The target is an ArsR family transcriptional regulator from Bacteroidota: MNKDIEIEFSEKAEIFKALAHPTRLFIIHAVKDKIMLVKELTKLVGIDISTMSKHLDILKRHKIIEGKRNKNFIYYRLAIPCVLDFMSCAMKVISKK

The starting design is a minibinder of 91 residues: SKAALILAVAMDIPEFPKEMRKIFEEGLKTGDAEATAKKMVEAMRKELGKNYPDVAKDISPDTEKELIDMLATMFGFLFALAKAAADSSNQ

The predicted pose of the binder on its target:
């Protein structure tokens, strides 16, 4: 594969790779419209804290979500609009009759 | 991975997202994420062949399987979300 193509598209490629996991897709869906405490998000997803932390790190590393610490709380929200383009097509169909 | 890179390149081709939307909408009717992913990879090969022939040459059988698996994971989640929304509106 051409090195220029690899350089140009590598960041987008990592985002798609991060999206290719059902748990991470669920996390993104949960925080697409609201800010959530990590404790609440973990309870909603229903997995162990160690596994949850790994998924959150992957999503944060690629700037798909962002976390903000407020003393005793960590909050997450969606950070990348381009992820919404792919999911937005599906959400438009879901919201129609 | 090479599959993720190929998908990223395909999404840059204006015709591919339009075809993707049509294929996705058809797949919602059946709920078959793997079949939908296979059709998506066929459309991807076509558009890449026209616009990025060197990238199209890099789609080996193993890379194709990875592409299908990646897309089927995404579509499987989205189809499940659509079904849950439809079930919530039924009485």
């Amino acid at each position: 594969m051409n090195k220029d193509i690899e350089i140009e598209f590598s960041e987008k490629a990592e985002i798609f790779k991060a999206l290719a996991h059902p748990t991470r897709l669920f996390i993104i869906h949960a925080v697409k419209d609201k800010i959530m405490l990590v404790k609440e998000l973990t309870k909603l997803v229903g997995i162990d804290i160690s596994t949850m932390s790994k998924h959150l790190d992957i999503l944060k590393r690629h700037k798909i979500i962002e976390g903000k610490r407020n003393k005793n709380f960590i909050y997450y929200r969606l950070a990348i609009p381009c992820v919404l383009d792919f999911m937005s097509c599906a959400m438009k169909v879901i919201s129609k009759k | 991975s090479k599959a993720a890179l190929i998908l990223a390149v395909a999404m840059d081709i204006p015709e591919f997202p339009k075809e993707m939307r049509k294929i996705f909408e058809e797949g919602l009717k059946t709920g078959d994420a793997e079949a939908t992913a296979k059709k998506m990879v066929e459309a991807m090969r076509k558009e890449l062949g026209k616009n990025y022939p060197d990238v199209a040459k890099d789609i080996s059988p193993d890379t194709e399987k990875e592409l299908i698996d990646m897309l089927a994971t995404m579509f499987g989640f989205l189809f499940a979300l659509a079904k849950a929304a439809a079930d919530s509106s039924n009485q």

The site is largely hydrophobic. Binder helix 1 lies against target F9, A13 and F16, helix 5 crosses target A20, L25, F26 and H29, and helices 2 and 5 both reach target F86 and A90.

Nothing here is measured: all structures and effects on binding are a model's predictions. Each step makes replacements in the reference, the best binder so far, and is judged against it.

## Step 1: positions 39 and 75

We change K to N at position 39, which has no stable target contact, and F to V at position 75, where the ring rests on target F86. With this pair applied, contact with the target should strengthen.

N39 stays off the interface and V75 only grazes target F86, which binder M40 now meets. The smaller side chain may let its neighbours settle closer, though either replacement could be responsible. Both enter the reference.

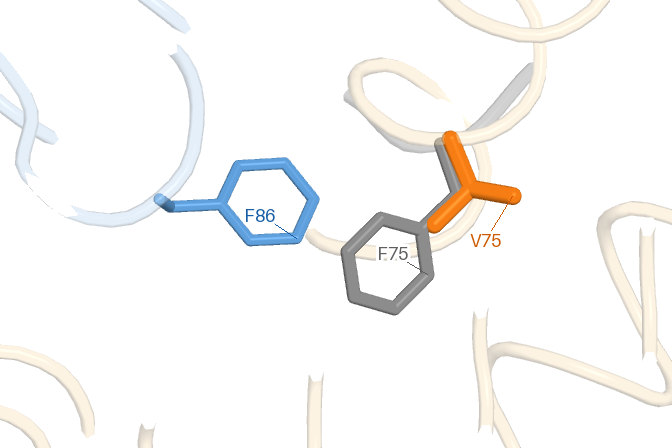
F to V at position 75 beside target F86, with the old side chain gray, the new one orange and target residues blue. Dashes in these pictures mark polar contacts in a single prediction; some don't hold up in repeat predictions, and the text doesn't count them.

## Step 2: position 58

We change D to E at position 58 in helix 4, where aspartate touches target M1 and hydrogen bonds to its backbone. The variant is predicted to bind about equally well.

Glutamate makes the same contacts, so either acid seems able to reach. The reference keeps D58.

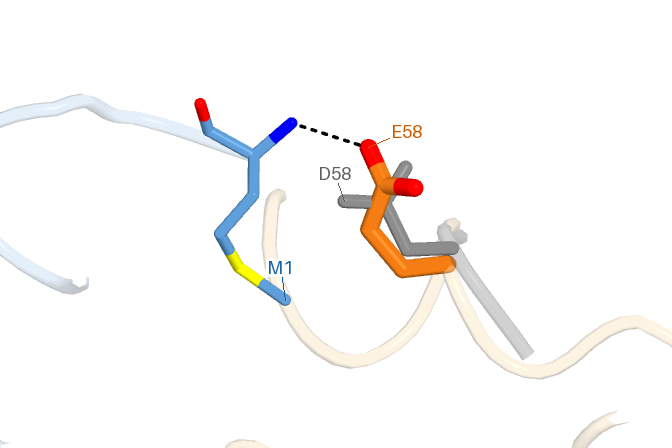
D to E at position 58, with target M1.

## Step 3: positions 74, 81 and 82

In helix 5 we change M to Q at position 74, L to A at position 81 and A to L at position 82. M74 touches target F86, L81 target H29 and M91, and A82 target I94. The set is predicted to be highly detrimental to binding.

No reliable complex emerges. Burying a polar amide among hydrophobic residues could be costly, but the other replacements may also contribute. All are dropped.

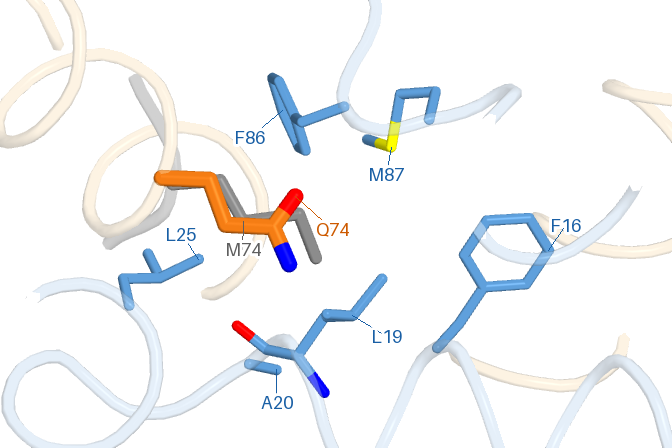
M to Q at position 74, among target F16, L19, L25 and F86.

## Step 4: positions 12 and 85

We change D to R at position 12, which lies against target F9, and A to W at position 85, which brushes target I94. Contact with the target should weaken greatly.

The model cannot place this binder with confidence. Both side chains grow and one reverses its charge, so crowding or repulsion is plausible. The reference stands.

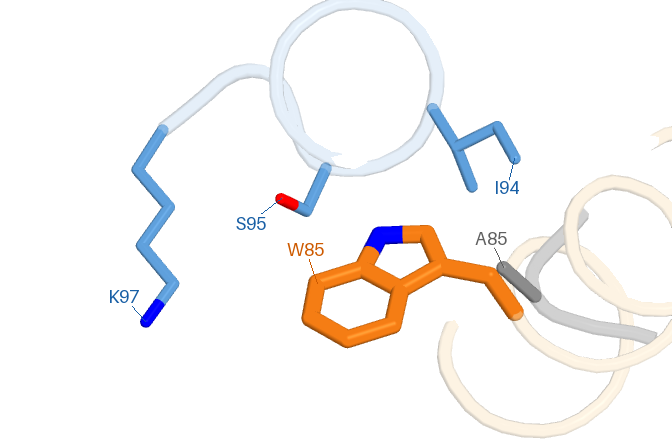
A to W at position 85, overlaid on the reference pose near target I94, S95 and K97.

## Step 5: position 7

We change L to S at position 7, where helix 1 meets target F16. The variant is expected to bind far worse.

Its position on the target becomes uncertain. Small, polar serine probably cannot cover the aromatic ring or support the helix as leucine does. L7 stays.

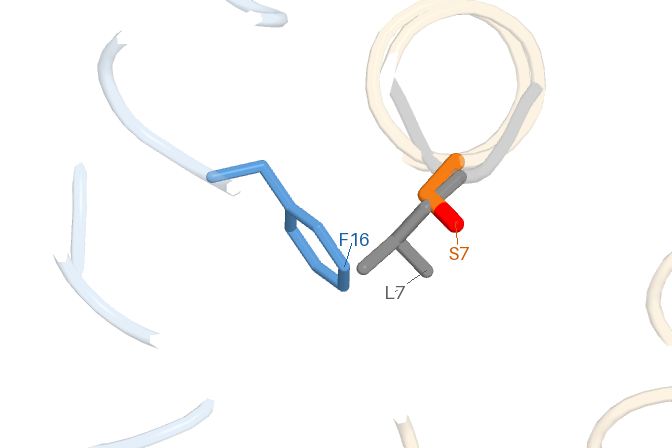
L to S at position 7, beside target F16.

## Step 6: positions 24 and 70

We change F to M at position 24, next to target A90, and M to P at position 70, next to target F16 and A20. Relative to the reference, the pair is modelled as very harmful to binding.

There is no dependable structure to inspect. Proline lacks the backbone hydrogen that a helix uses and may distort helix 5, while losing the ring could also matter. Neither is kept.

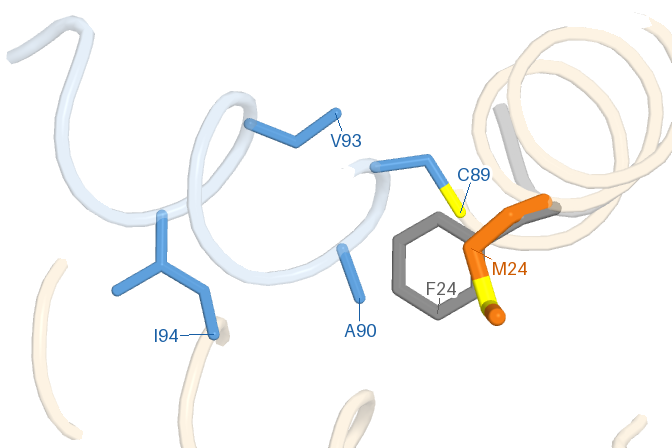
F to M at position 24, with target C89, A90, V93 and I94.

## Step 7: positions 58, 78 and 91

We change D to E at position 58, L to Q at position 78 and Q to G at position 91. D58 holds target M1, L78 rests on target F86 and A90, and Q91 has no lasting contact. With these applied, contact with the target should strengthen.

E58 still holds target M1, and Q78 hydrogen bonds to the backbone of target L84. Binder M11 and M20 now meet target M87, and binder R21 forms a salt bridge with target D85, while helix 2 loses contacts with target C89, A90 and V93. This rearrangement may follow from glutamine's ability to pair with backbone, although Q78 is not tested alone. All three are carried forward.

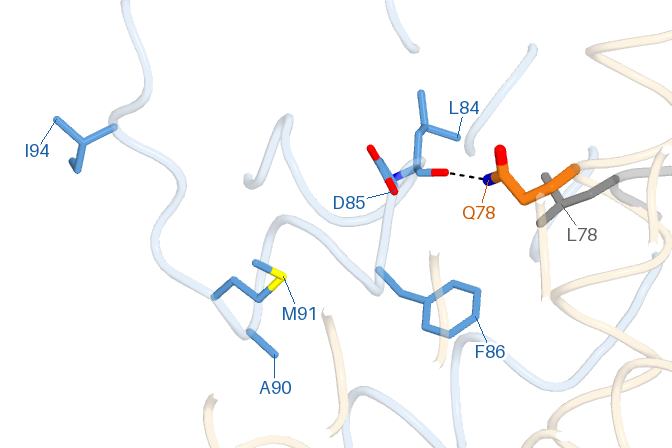
L to Q at position 78, with target L84, D85, F86 and A90.

## Step 8: positions 5, 24 and 77

We change L to V at position 5, F to L at position 24 and F to I at position 77. L5 spans target M1, E6, F9 and A13, F24 meets target M87, and F77 covers target L25, F26 and H29. The variant is predicted to bind much worse.

V5 loses target E6 and F9, L24 hardly reaches target M87, and I77 trades target F26 and H29 for P22. Smaller side chains probably leave gaps in several patches at once. The reference is unchanged.

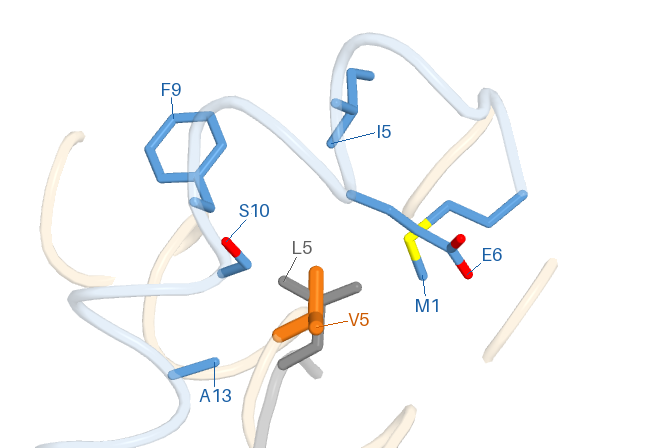
L to V at position 5, with target M1, E6, F9 and A13.

## Step 9: positions 11 and 70

We change M to I at position 11, which links target F16 and M87, and M to W at position 70, against target F16 and A20. The pair is expected to be strongly detrimental to binding.

I11 loses target M87, as do binder R21 and F24. W70 adds target K17, and binder D12 gains a salt bridge with target K12, but these apparently fail to compensate. Both methionines stay.

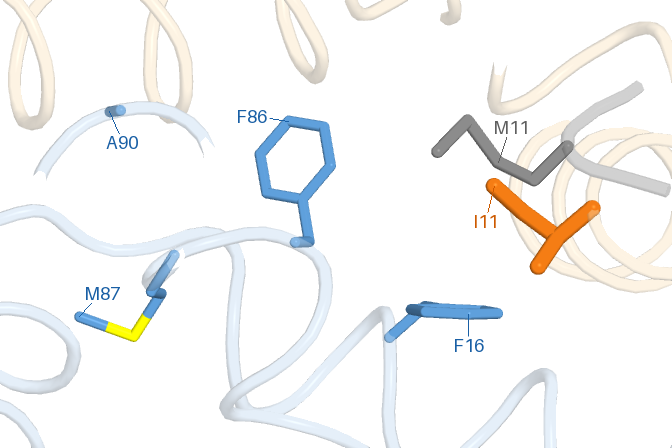
M to I at position 11, with target F16, F86, M87 and A90.

## Step 10: position 20

We change M to A at position 20, where helix 2 touches target M87. Contact with the target should strengthen.

Alanine still reaches target M87, and binder V75 now sits against target F86. Alanine favors helices, and its small size may let these large target side chains nestle deeper. This variant becomes the reference.

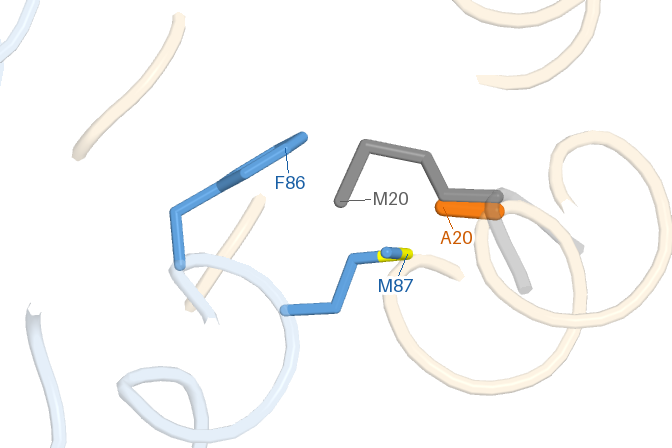
M to A at position 20, beside target F86 and M87.

## Step 11: positions 20, 21 and 39

We change A to M at position 20, R to K at position 21 and N to K at position 39. Binder A20 and R21 touch target M87, R21 also pairs with target D85, and N39 lies outside the interface. The variant is predicted to bind worse.

M20 keeps its contact, but K21 makes no stable one despite its positive charge, and binder L71 and V75 leave target F86. Reversing step 10 and losing the salt bridge may both contribute. None is adopted.

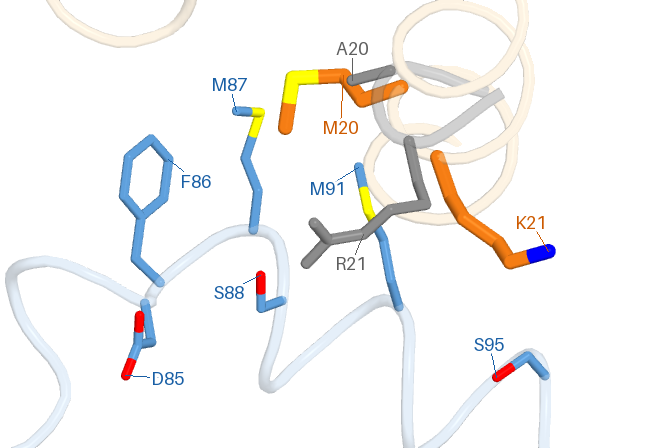
R to K at position 21 and A to M at position 20, with target D85, F86 and M87.

## Step 12: positions 12 and 17

We change D to Y at position 12, against target F9, and P to F at position 17, which skims target M87. The computed effect on binding is severely detrimental.

Y12 adds target K12, V93 and I94, and F17 lies on target M87 and M91, while binder F24 loses target M87. The new rings may displace existing packing, though the contacts hardly explain so large a drop. Both are discarded.

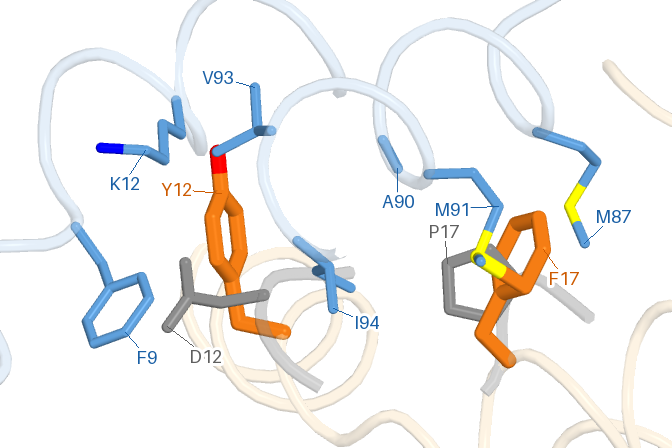
D to Y at position 12 and P to F at position 17, with target F9, K12, M87 and M91.

## Step 13: positions 5, 73 and 78

We change L to V at position 5, T to V at position 73 and Q to S at position 78. L5 touches target M1, E6, F9 and A13, and T73 target A20, H21 and P22. In this reference Q78 hydrogen bonds to target D85 and touches target F86. Contact with the target should weaken.

V73 keeps threonine's partners, but V5 again loses target E6 and F9, and S78 loses the hydrogen bond. Shorter reach is a likely cause, despite a new hydrogen bond from binder R21 to target S88. The reference stands.

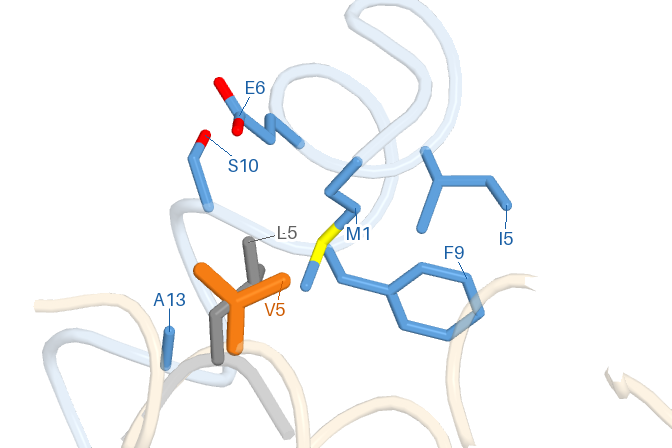
L to V at position 5, among target M1, I5, E6, F9 and A13.

## Step 14: positions 24 and 71

We change F to I at position 24, on target M87, and L to D at position 71, on target F86. The variant is expected to bind far worse.

The model finds no convincing arrangement. Burying a charge beside an aromatic ring is probably costly, and the smaller I24 may add to the loss. Neither is retained.

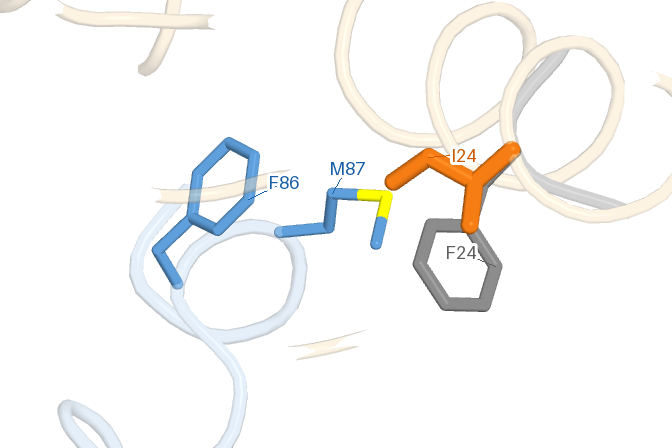
F to I at position 24, overlaid on the reference pose beside target F86 and M87.

## Step 15: position 24

We change only F to V at position 24, where the ring meets target M87. The replacement is predicted to be detrimental to binding.

Valine makes no lasting contact, binder R21 loses target M87, and binder L71 loses target F86. The ring seems to support this whole patch, consistent with the variants carrying M, L or I here. F24 stays.

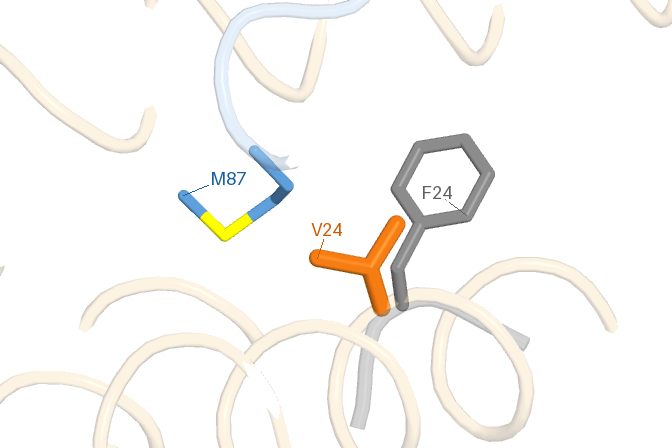
F to V at position 24, with target M87.

## Step 16: positions 9 and 70

We change V to I at position 9, against target F9, and M to W at position 70, against target F16 and A20. Contact with the target should weaken sharply.

I9 adds target M1 and I5, while W70 reaches target F86 and hydrogen bonds to the backbone of target F16. Yet binder R21 and F24 lose target M87, as in step 9, suggesting that tryptophan's bulk pushes that patch away. Neither replacement is kept.

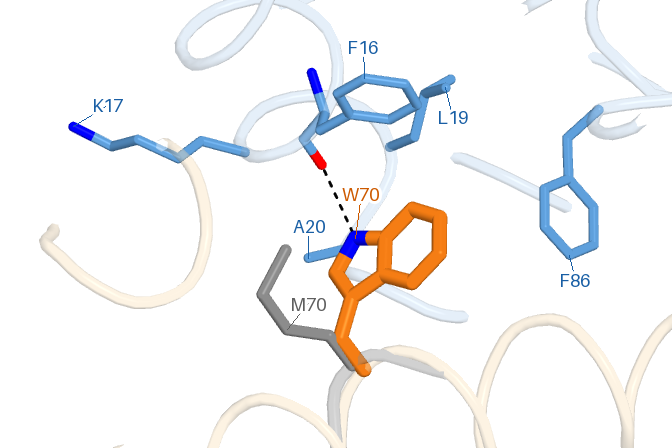
M to W at position 70, with target F16, K17, L19, A20 and F86.

## Step 17: positions 12 and 21

We change D to W at position 12, beside target F9, and R to A at position 21, which engages target D85 and M87. The variant is predicted to bind much worse.

W12 adds target K12, but A21 cannot form the salt bridge and only brushes target M91 and I94. Other contacts with target F86 and M87 also disappear. The missing arginine, the added bulk or both may be responsible. The reference is unchanged.

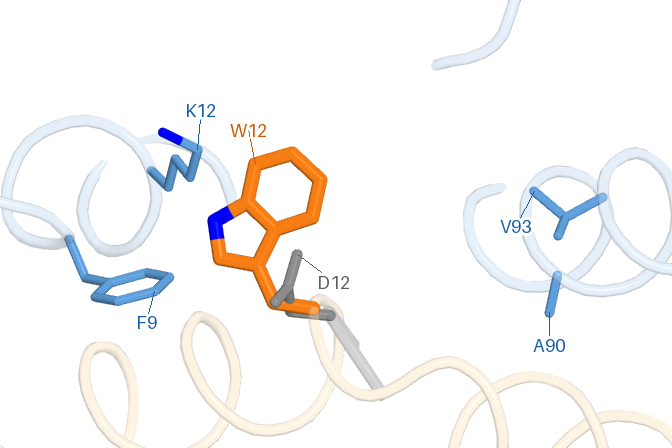
D to W at position 12, with target F9, K12, A90 and V93.

## The resulting design

The best design comes from step 10 and is predicted to bind far better than the start. It carries A20, N39, E58, V75, Q78 and G91: SKAALILAVAMDIPEFPKEARKIFEEGLKTGDAEATAKNMVEAMRKELGKNYPDVAKEISPDTEKELIDMLATMVGFQFALAKAAADSSNG

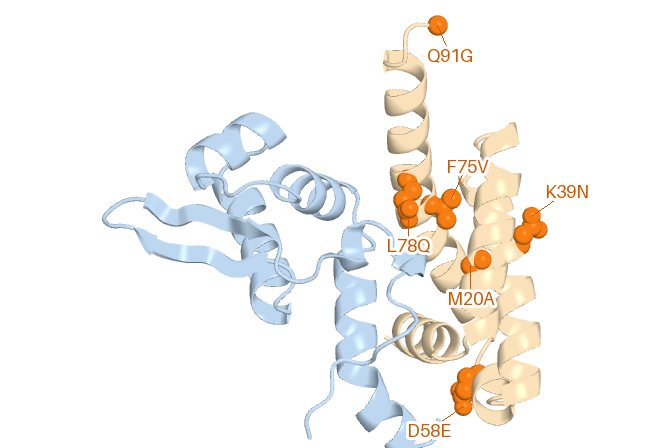
The final complex, with the target pale blue, the binder pale orange and side chains that differ from the start as orange spheres.

The predictions favor a closely fitted hydrophobic face. Binder L5, L7 and M11 cover the target helix bearing F9 and F16, while flexible M70 and M74 and aromatic F77 follow the target from F16 to H29. Around target F86 and M87, the preferred mix is a small residue at binder position 20, a phenyl ring at 24 and aliphatic side chains at 71 and 75. Beside these, long polar R21 and Q78 engage target D85. Single replacements support L7, A20 and F24, and suggest that either acid serves at 58. The other preferences are inferred from combined replacements.

The predictions disfavor shortening binder L5, L7 or F24, and they disfavor variants with proline at 70, charge at 71, an amide at 74 or bulky residues at 12 or 70. Extra contacts appear to be a poor trade when they disturb the packing around target F86 and M87.